The target is a MarR family winged helix-turn-helix transcriptional regulator from Nisaea, possibly a single domain of it.

Target sequence: MADMDAKLAGYMSANCLVLKTRRAARSITRRYNRLDLPLDLSAPQILLLFSISGGGFESVSALAERTAIERSALTRNLKVLRKKGLISSEAEGRGRAQRVELTPEGAKCVADFIPIWFEAHDRIKEDLGEEKWNKVQEALQILSDLN

Starting binder sequence: SNEYAILLAEMALDTAYDWQGTGSGSPEEVADILDLVVKNAKDKDKKAAKDAKKTAKDVAKETKDDADIDNKIFMSAFNRLDAALSSLLAELKQ

Structure prediction before any mutation:
Amino acid sequence: MADMDAKLAGYMSANCLVLKTRRAARSITRRYNRLDLPLDLSAPQILLLFSISGGGFESVSALAERTAIERSALTRNLKVLRKKGLISSEAEGRGRAQRVELTPEGAKCVADFIPIWFEAHDRIKEDLGEEKWNKVQEALQILSDLN
Amino acid sequence: SNEYAILLAEMALDTAYDWQGTGSGSPEEVADILDLVVKNAKDKDKKAAKDAKKTAKDVAKETKDDADIDNKIFMSAFNRLDAALSSLLAELKQ
Repeated sequence: MADMDAKLAGYMSANCLVLKTRRAARSITRRYNRLDLPLDLSAPQILLLFSISGGGFESVSALAERTAIERSALTRNLKVLRKKGLISSEAEGRGRAQRVELTPEGAKCVADFIPIWFEAHDRIKEDLGEEKWNKVQEALQILSDLN
Repeated sequence: SNEYAILLAEMALDTAYDWQGTGSGSPEEVADILDLVVKNAKDKDKKAAKDAKKTAKDVAKETKDDADIDNKIFMSAFNRLDAALSSLLAELKQ
């Protein structure tokens, strides 16, 4: 019983896609966390700016739904971005909707991030080599298409 | 064996990274998971698990303040948590 439990746990660990994708995501996130991002932003904060630049202006609720970020975390990150002058939002009326848009400084921050993004991804591609890079891209697309 | 403790330590890492990335979870939840690591780890590894739990609790206190926390301060605390959890995971696998 205990011996079988250990062997089963080993098999599950070696074959579980949830564990494997979470490990891969942590590995890539560690690389992103080492980047010198504009204005001392975190990777989640700069990616949130990208999402806003893509046209999500209608409300905090709509942005939360689009990004799949928990509402309290989104509110916290938006406060940081607003304090840094990178976004603006209209005051909520008696409803709960907030409109979010980039300031000119926010748009410049997004533009400054673009070459950093390319250099980071070029380094990953160089480390993997073209064959492994293509296999990873294909595998991730296959998993993304399962549903 | 440490197989279950290893899986729990990976869950703690996942929780920490969800917290850093999206704000889901919390360092308090990481500490709760580490209680389970302590209970399930081999005796030789229980001290490392307890030390990682203390780090998670310290990080929880340092970051409990509201949304105005400086990002450098937040990332410093997160990096300490990440290092403690990664070190624990490596020890559990020895």

All structures and outcomes described here are computed predictions that no experiment has verified.

The first round makes L7I and Y17F in the binder's first helix, and predicted affinity increases. Position 7 only grazes the target with either side chain. Tyr17 lies against target Arg26, Thr29 and Arg30 and hydrogen bonds to Arg30; Phe17 keeps the packing without the bond. The hydroxyl thus seems dispensable, though neither substitution is tested alone. Both are carried forward, and this design becomes the parent.

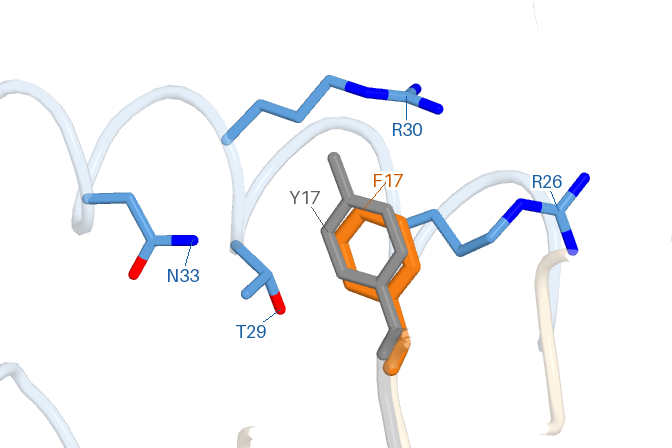
Y17F beside target Arg26, Thr29, Arg30 and Asn33, with the old side chain in gray, the new one in orange and target residues in blue. Here and below, any dashes link polar atoms that lie close in one sampled model; only those that persist from model to model count as bonds in the text.

Round 2 combines E3L and L13A in the same helix and scores far below the parent. Binder Glu3 had rested on target Ala6 and Ala9, and Leu13 on target Arg26. The variant cannot be placed on the target with confidence, so its contacts are unknown. Alanine may be too short to cover Arg26, but either change could be responsible. Both are dropped.

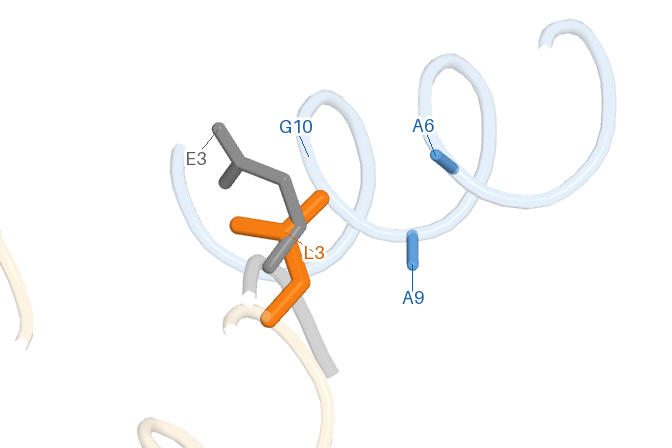
E3L with target Ala6, Ala9 and Gly10.

With Y4F, G23R and A67Y in round 3, predicted affinity is essentially unchanged. Binder position 4 has no lasting contact either way. In the binder's loops, Arg23 only skims target Gln45, Ala73, Arg76 and Asn77, while Tyr67 settles against target Arg76. The added bulk brings no net benefit, and the parent stays.

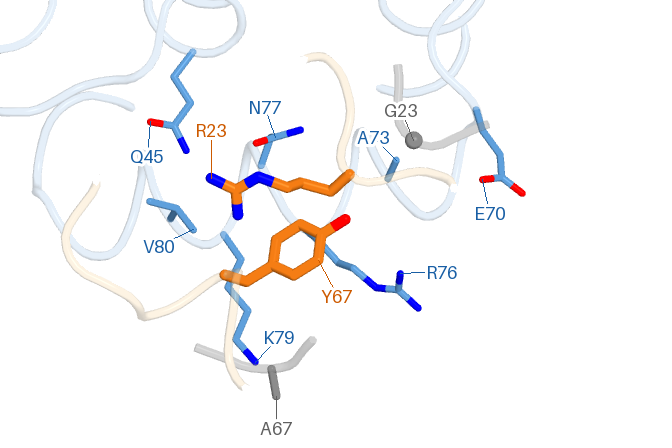
G23R and A67Y near target Gln45, Glu70, Ala73, Arg76, Asn77, Lys79 and Val80.

Round 4 places N71W and D82Q in the binder's fourth helix, and predicted affinity decreases sharply. Asn71 had hydrogen bonded to the backbone of target Asp40. Trp71 still lies on target Ser42 but bonds to Gln45 instead. Gln82 reduces a salt bridge with target Arg30 to a neutral hydrogen bond, and binder Met75 leaves target Asn33. Losing the backbone anchor, the charge pair or both could explain the result. Neither substitution is kept.

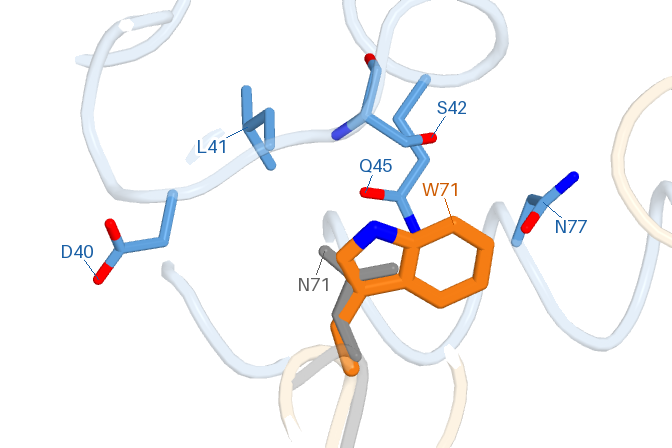
N71W among target Asp40, Leu41, Ser42, Gln45 and Asn77.

E3M and S24N, in round 5, score above the parent. Met3 keeps contact with target Ala9 but not Ala6. In a binder loop, Ser24 had hardly reached target Glu70, whereas Asn24 hydrogen bonds to the backbone of target Ala68 and Glu70 and nestles against Ile69 and Glu70. An amide is well suited to such exposed loop backbone.

The binder also shifts. The backbones of its Gly23 and Ala67 now bond to target Arg76 and Gln45, respectively. Binder Glu10 moves its packing from target Arg23 to Leu19, and binder Asp18 loses a salt bridge with target Arg22. Better anchoring of the loops is a plausible source of the gain, though Met3 may contribute. This design is the new parent.

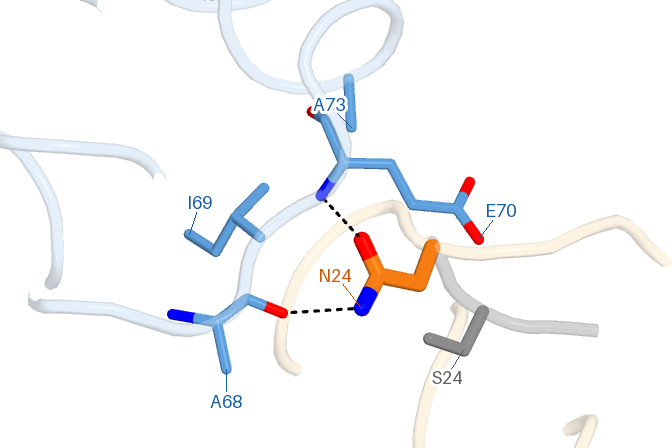
S24N against target Ala68, Ile69, Glu70 and Ala73.

Round 6 introduces I7A, D68E and F74R, and predicted affinity increases. Binder position 7 stays out of steady contact. Glu68, in a loop, sits on target Val80 and pairs with Lys83, just as Asp68 did. In the fourth helix, Arg74 reaches target Pro44, which Phe74 did not engage. That contact may help, but the credit cannot be divided, and all three substitutions pass into the parent.

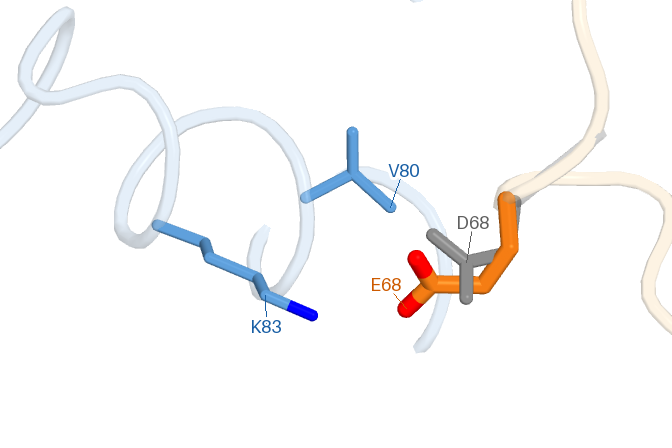
D68E with target Val80 and Lys83.

The design carrying L13Y, F17L and D82T in round 7 scores far below the parent. Tyr13 stays on target Arg26 and adds a hydrogen bond to Arg30. However, Leu17 no longer covers Arg30, Thr82 gives up both packing and a salt bridge there, and binder Ser86 loses its bond to the same arginine. Stripping Arg30 of these partners probably outweighs the new bond. The substitutions are discarded.

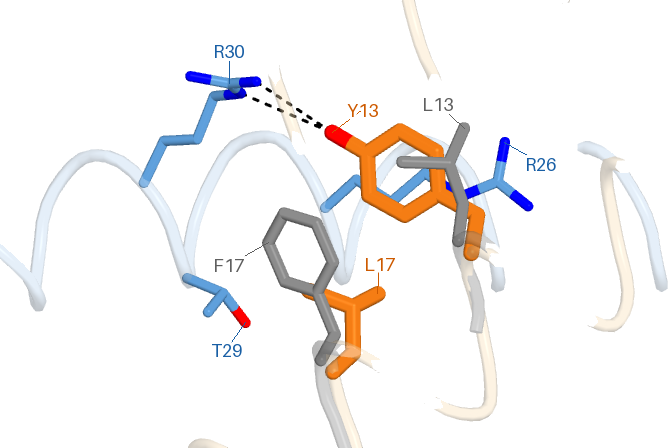
F17L and L13Y beside target Arg26, Thr29 and Arg30.

In round 8, F17Y, G23F and D82E bring a large decrease in predicted affinity. Tyr17 regains its hydrogen bond to target Arg30, and Glu82 keeps the salt bridge there but not the packing. Phe23 lies among target Pro44, Gln45, Leu48, Ile69 and Asn77, at the expense of glycine's backbone bond to Arg76. Binder Gly25, Arg74 and Ser86 also lose their holds on target Glu70, Pro44 and Arg30, respectively. The ring may displace the loop as it makes room for itself. The parent is retained.

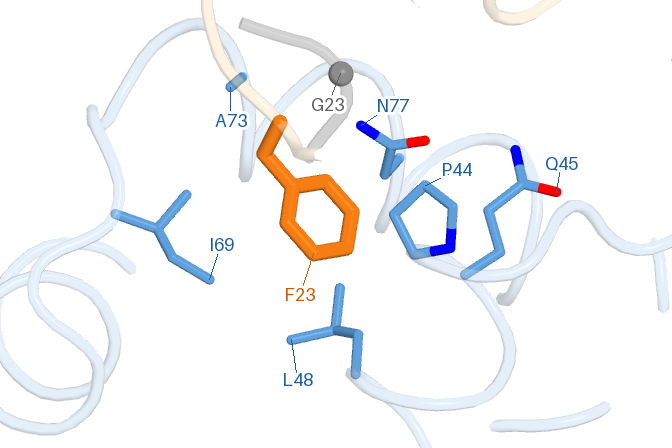
G23F among target Pro44, Gln45, Leu48, Ile69, Ala73 and Asn77.

Round 9 shortens two side chains with Q20N and E68D, and scores well below the parent. Position 20, in the first helix, only brushes target Asn33 and Pro44 before and after. Asp68 still pairs with target Lys83 but leaves Val80, while binder Asp18 regains its bridge to target Arg22. Since an earlier parent had Asp68 and reached Val80, these contacts do not readily explain so large a drop. Neither change is adopted.

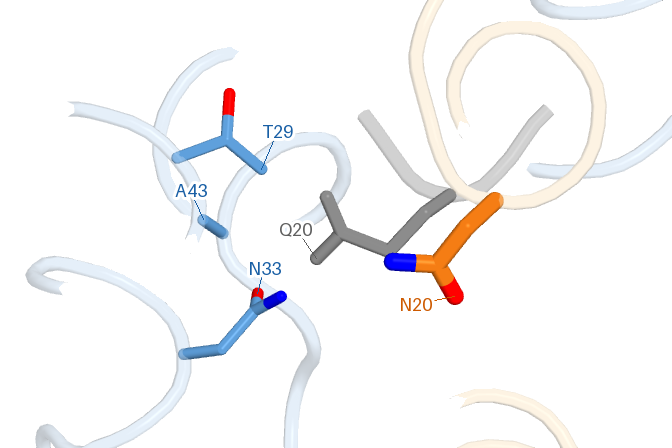
Q20N near target Thr29, Asn33 and Ala43.

Predicted affinity decreases steeply with L13F and R74E in round 10. Phe13 rests on target Arg26 as leucine did, but Glu74 loses target Pro44. Binder Ala67 also lets go of target Gln45, Arg76 and Asn77, which suggests that the disturbance spreads to the nearby binder loop. The parent stands.

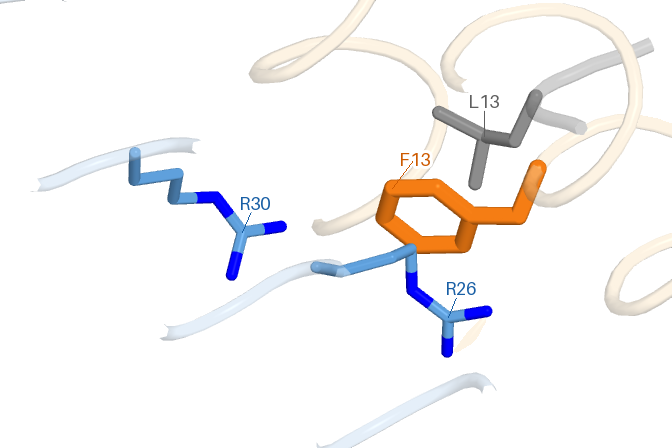
L13F beside target Arg26 and Arg30.

Round 11, with Q20M, A67V and E68R, scores far below the parent. Met20 remains marginal to the interface. Val67 keeps alanine's packing on target Arg76 and Asn77 and adds Val80, but the backbone bond to Gln45 disappears. Arg68 finds no steady partner where glutamate had Val80 and Lys83. A positive charge is a poor match for that lysine and probably contributes to the loss. None of the three is kept.

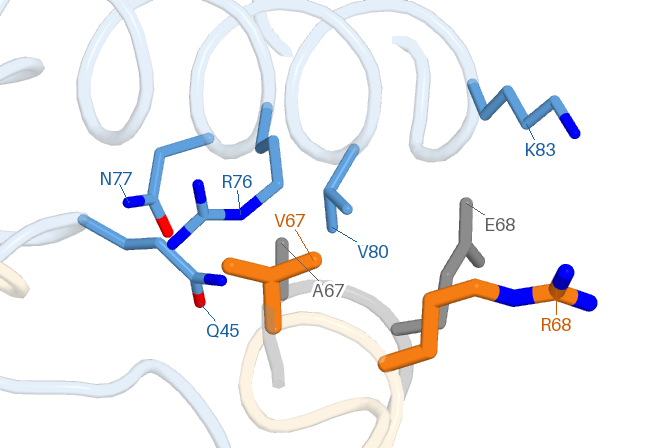
A67V and E68R with target Gln45, Arg76, Asn77, Val80 and Lys83.

For F17Y and N24D in round 12, predicted affinity decreases. Tyr17 again hydrogen bonds to target Arg30, while binder Asp82 stops packing there. Asp24 keeps the bond to the backbone of target Glu70 but loses the one to Ala68, consistent with the removal of the amide donor. It also brings a negative charge close to Glu70, and binder Gly25 loses its bond to that residue. Repulsion is a reasonable suspect, although the tyrosine may share the cost. Both are set aside.

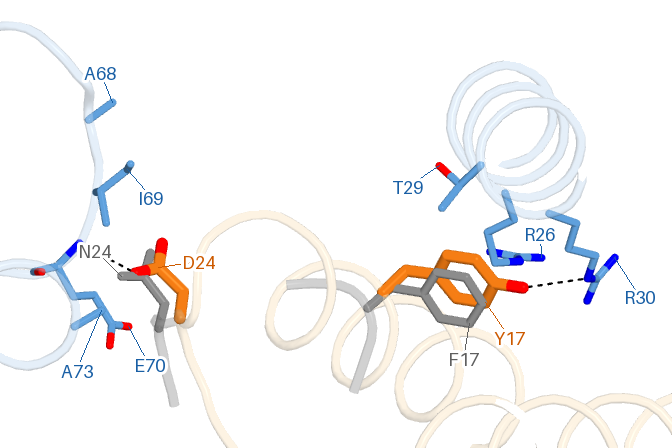
N24D and F17Y with target Arg26, Thr29, Arg30, Ala68, Ile69, Glu70 and Ala73.

Round 13 alters the first helix with E10Q, D14M and F17H, and the design scores far below the parent. Binder Glu10 had formed salt bridges with target Arg23 and Arg26, and Asp14 with Arg22 and Arg26. The neutral replacements lose them all, although Met14 still leans on Arg22. His17 keeps Arg26 but loses target Thr29 and Arg30. An arginine-rich helix is left with less countercharge and less cover, a likely reason for the fall. The parent is unchanged.

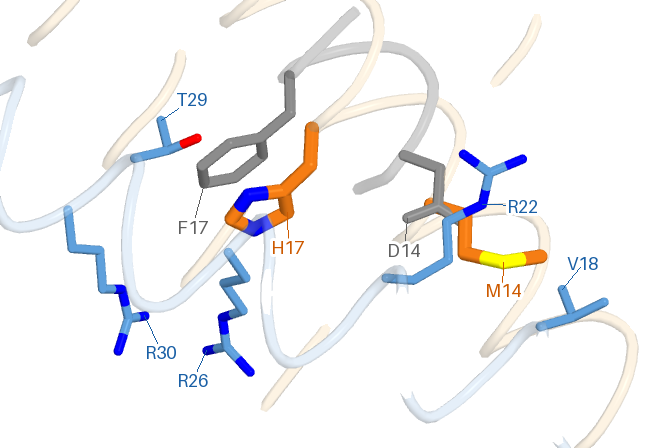
F17H and D14M facing target Val18, Arg22, Arg26, Thr29 and Arg30.

E10L, L13I and R74W follow in round 14, with a large decrease in predicted affinity. Leu10 forfeits the salt bridges and only grazes target Arg26, while Ile13 preserves leucine's contact with it. Trp74 spreads over target Ser42, Ala43 and Pro44, but binder Ala67 comes away from target Gln45, Arg76 and Asn77. The extra hydrophobic contact apparently cannot repay these losses, and the substitutions are dropped.

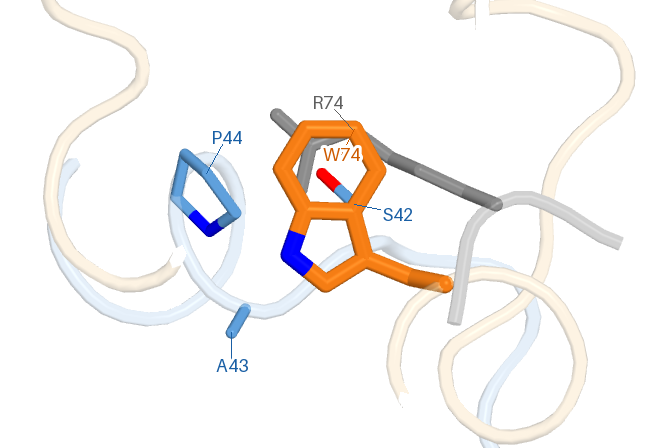
R74W over target Ser42, Ala43 and Pro44.

Round 15 pairs E10P with F78Y and scores far below the parent. Pro10 loses glutamate's contacts with target Leu19, Arg23 and Arg26 and, lacking a backbone NH, may also distort the helix. Binder Phe17 and Asp82 both stop packing on target Arg30. Position 78, in the fourth helix, only skims target Asn33 with either ring, making the proline the likelier cause. Neither is carried forward.

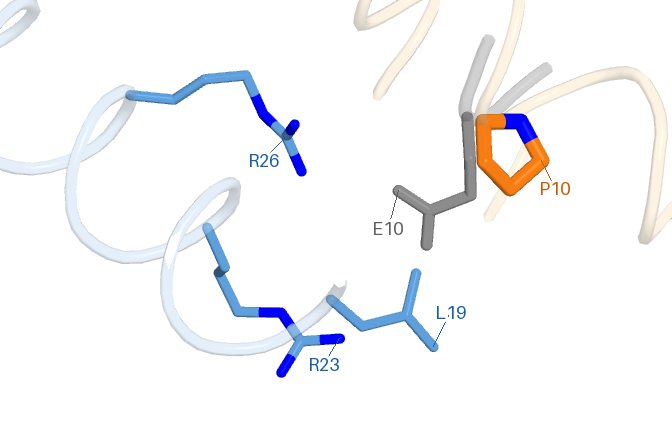
E10P near target Leu19, Arg23 and Arg26.

With Q20L and R74F in round 16, predicted affinity decreases markedly. Leu20 is as peripheral as glutamine was. Phe74 now covers target Ser42, Ala43 and Pro44, yet binder Gly25 and Ala67 lose their backbone bonds to target Glu70 and Gln45, and Ala67 leaves Arg76. As with tryptophan, a ring here coincides with weaker loop anchoring, though the change at position 20 may also matter. The parent remains.

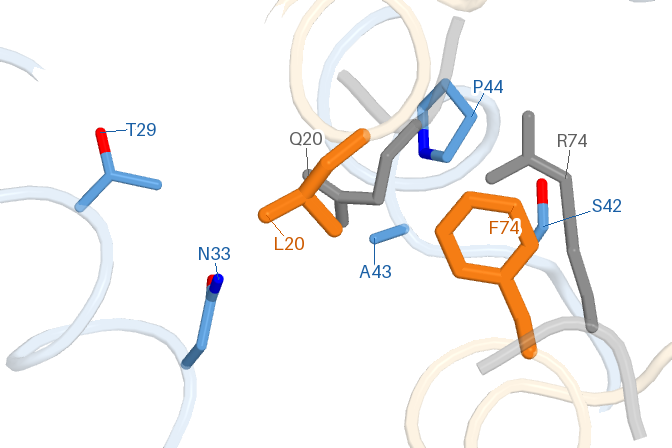
Q20L and R74F with target Thr29, Asn33, Ser42, Ala43 and Pro44.

The round 17 variant, D14N with N24L, scores far below the parent. Asn14 hydrogen bonds to target Arg22 and Arg26 in place of salt bridges, while binder Asp18 picks up a bridge to Arg22. Leu24 touches target Glu70, but its side chain cannot hydrogen bond to the loop backbone. Binder Gly25 and Arg74 lose their contacts too. Both substitutions remove interactions that plausibly matter, and neither is kept.

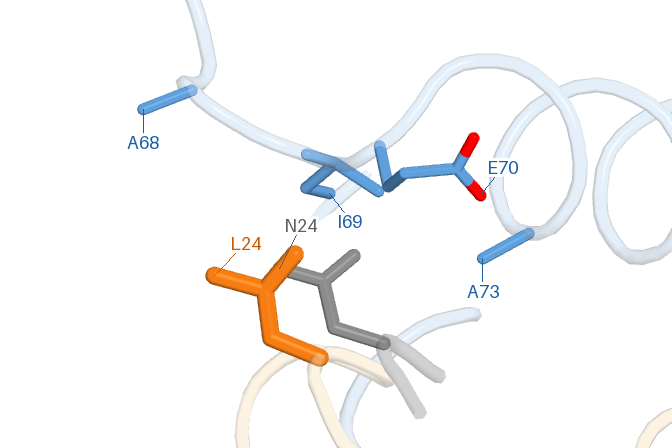
N24L against target Ala68, Ile69, Glu70 and Ala73.

Round 18 makes D66N and M75L, and predicted affinity decreases. Asp66, in a binder loop, had formed a salt bridge with target Arg76, whereas Asn66 has no stable contact. Leu75 rests on target Asn33 as methionine did, so the lost charge is the more evident explanation. Both are left out.

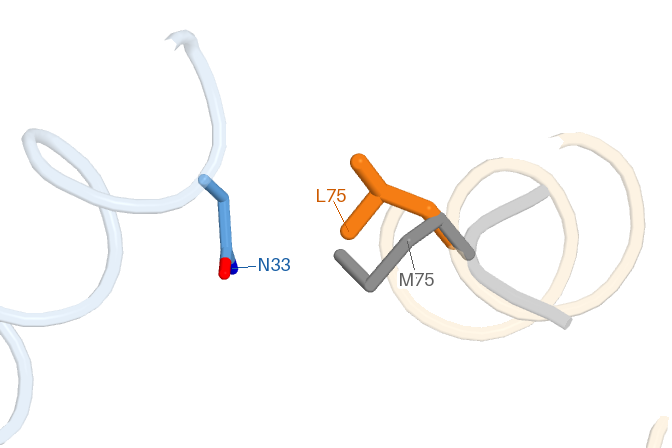
M75L beside target Asn33.

The best design overall is the one from round 6. It scores far above the start, with a confidently predicted interface, and carries E3M, L7A, Y17F, S24N, D68E and F74R.

Final binder sequence: SNMYAIALAEMALDTAFDWQGTGNGSPEEVADILDLVVKNAKDKDKKAAKDAKKTAKDVAKETKDDAEIDNKIRMSAFNRLDAALSSLLAELKQ

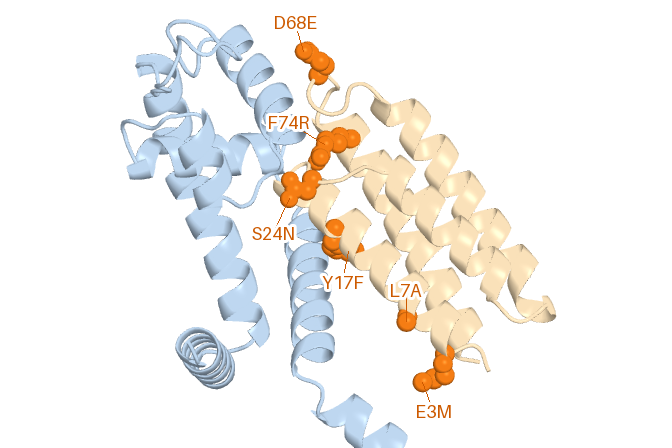
The whole final complex, with the target in pale blue, the binder in pale orange and side chains that differ from the start as orange spheres.

Because substitutions were always made in groups, the preferences at single positions are inferences. The predictions favor a binder that meets the target's basic residues with acids: Glu10 and Asp14 for target Arg22, Arg23 and Arg26, Asp82 for Arg30, Asp66 for Arg76 and Glu68 for Lys83. They also favor nonpolar cover over the arginines, with binder Leu13 on Arg26 and Phe17 across Arg26, Thr29 and Arg30.

The rest of the modelled interface depends on close fit and backbone hydrogen bonds. Binder Asn24 offers a neutral amide to the target loop from Ala68 to Glu70, and Asn71 does likewise at target Leu39. Small residues at binder positions 23, 25 and 67 accompany backbone bonds to target Arg76, Glu70 and Gln45, respectively. Binder Arg74 lies on target Pro44, Met75 on Asn33, and Ser86 bonds to Arg30. Gln20 is worth keeping despite its faint contacts, since every design that replaces it scores far lower.

The predictions argue against neutralizing or reversing the acids, placing an acid beside target Glu70, putting proline in the first helix, and adding bulk that gains packing at the cost of the loops' backbone bonds.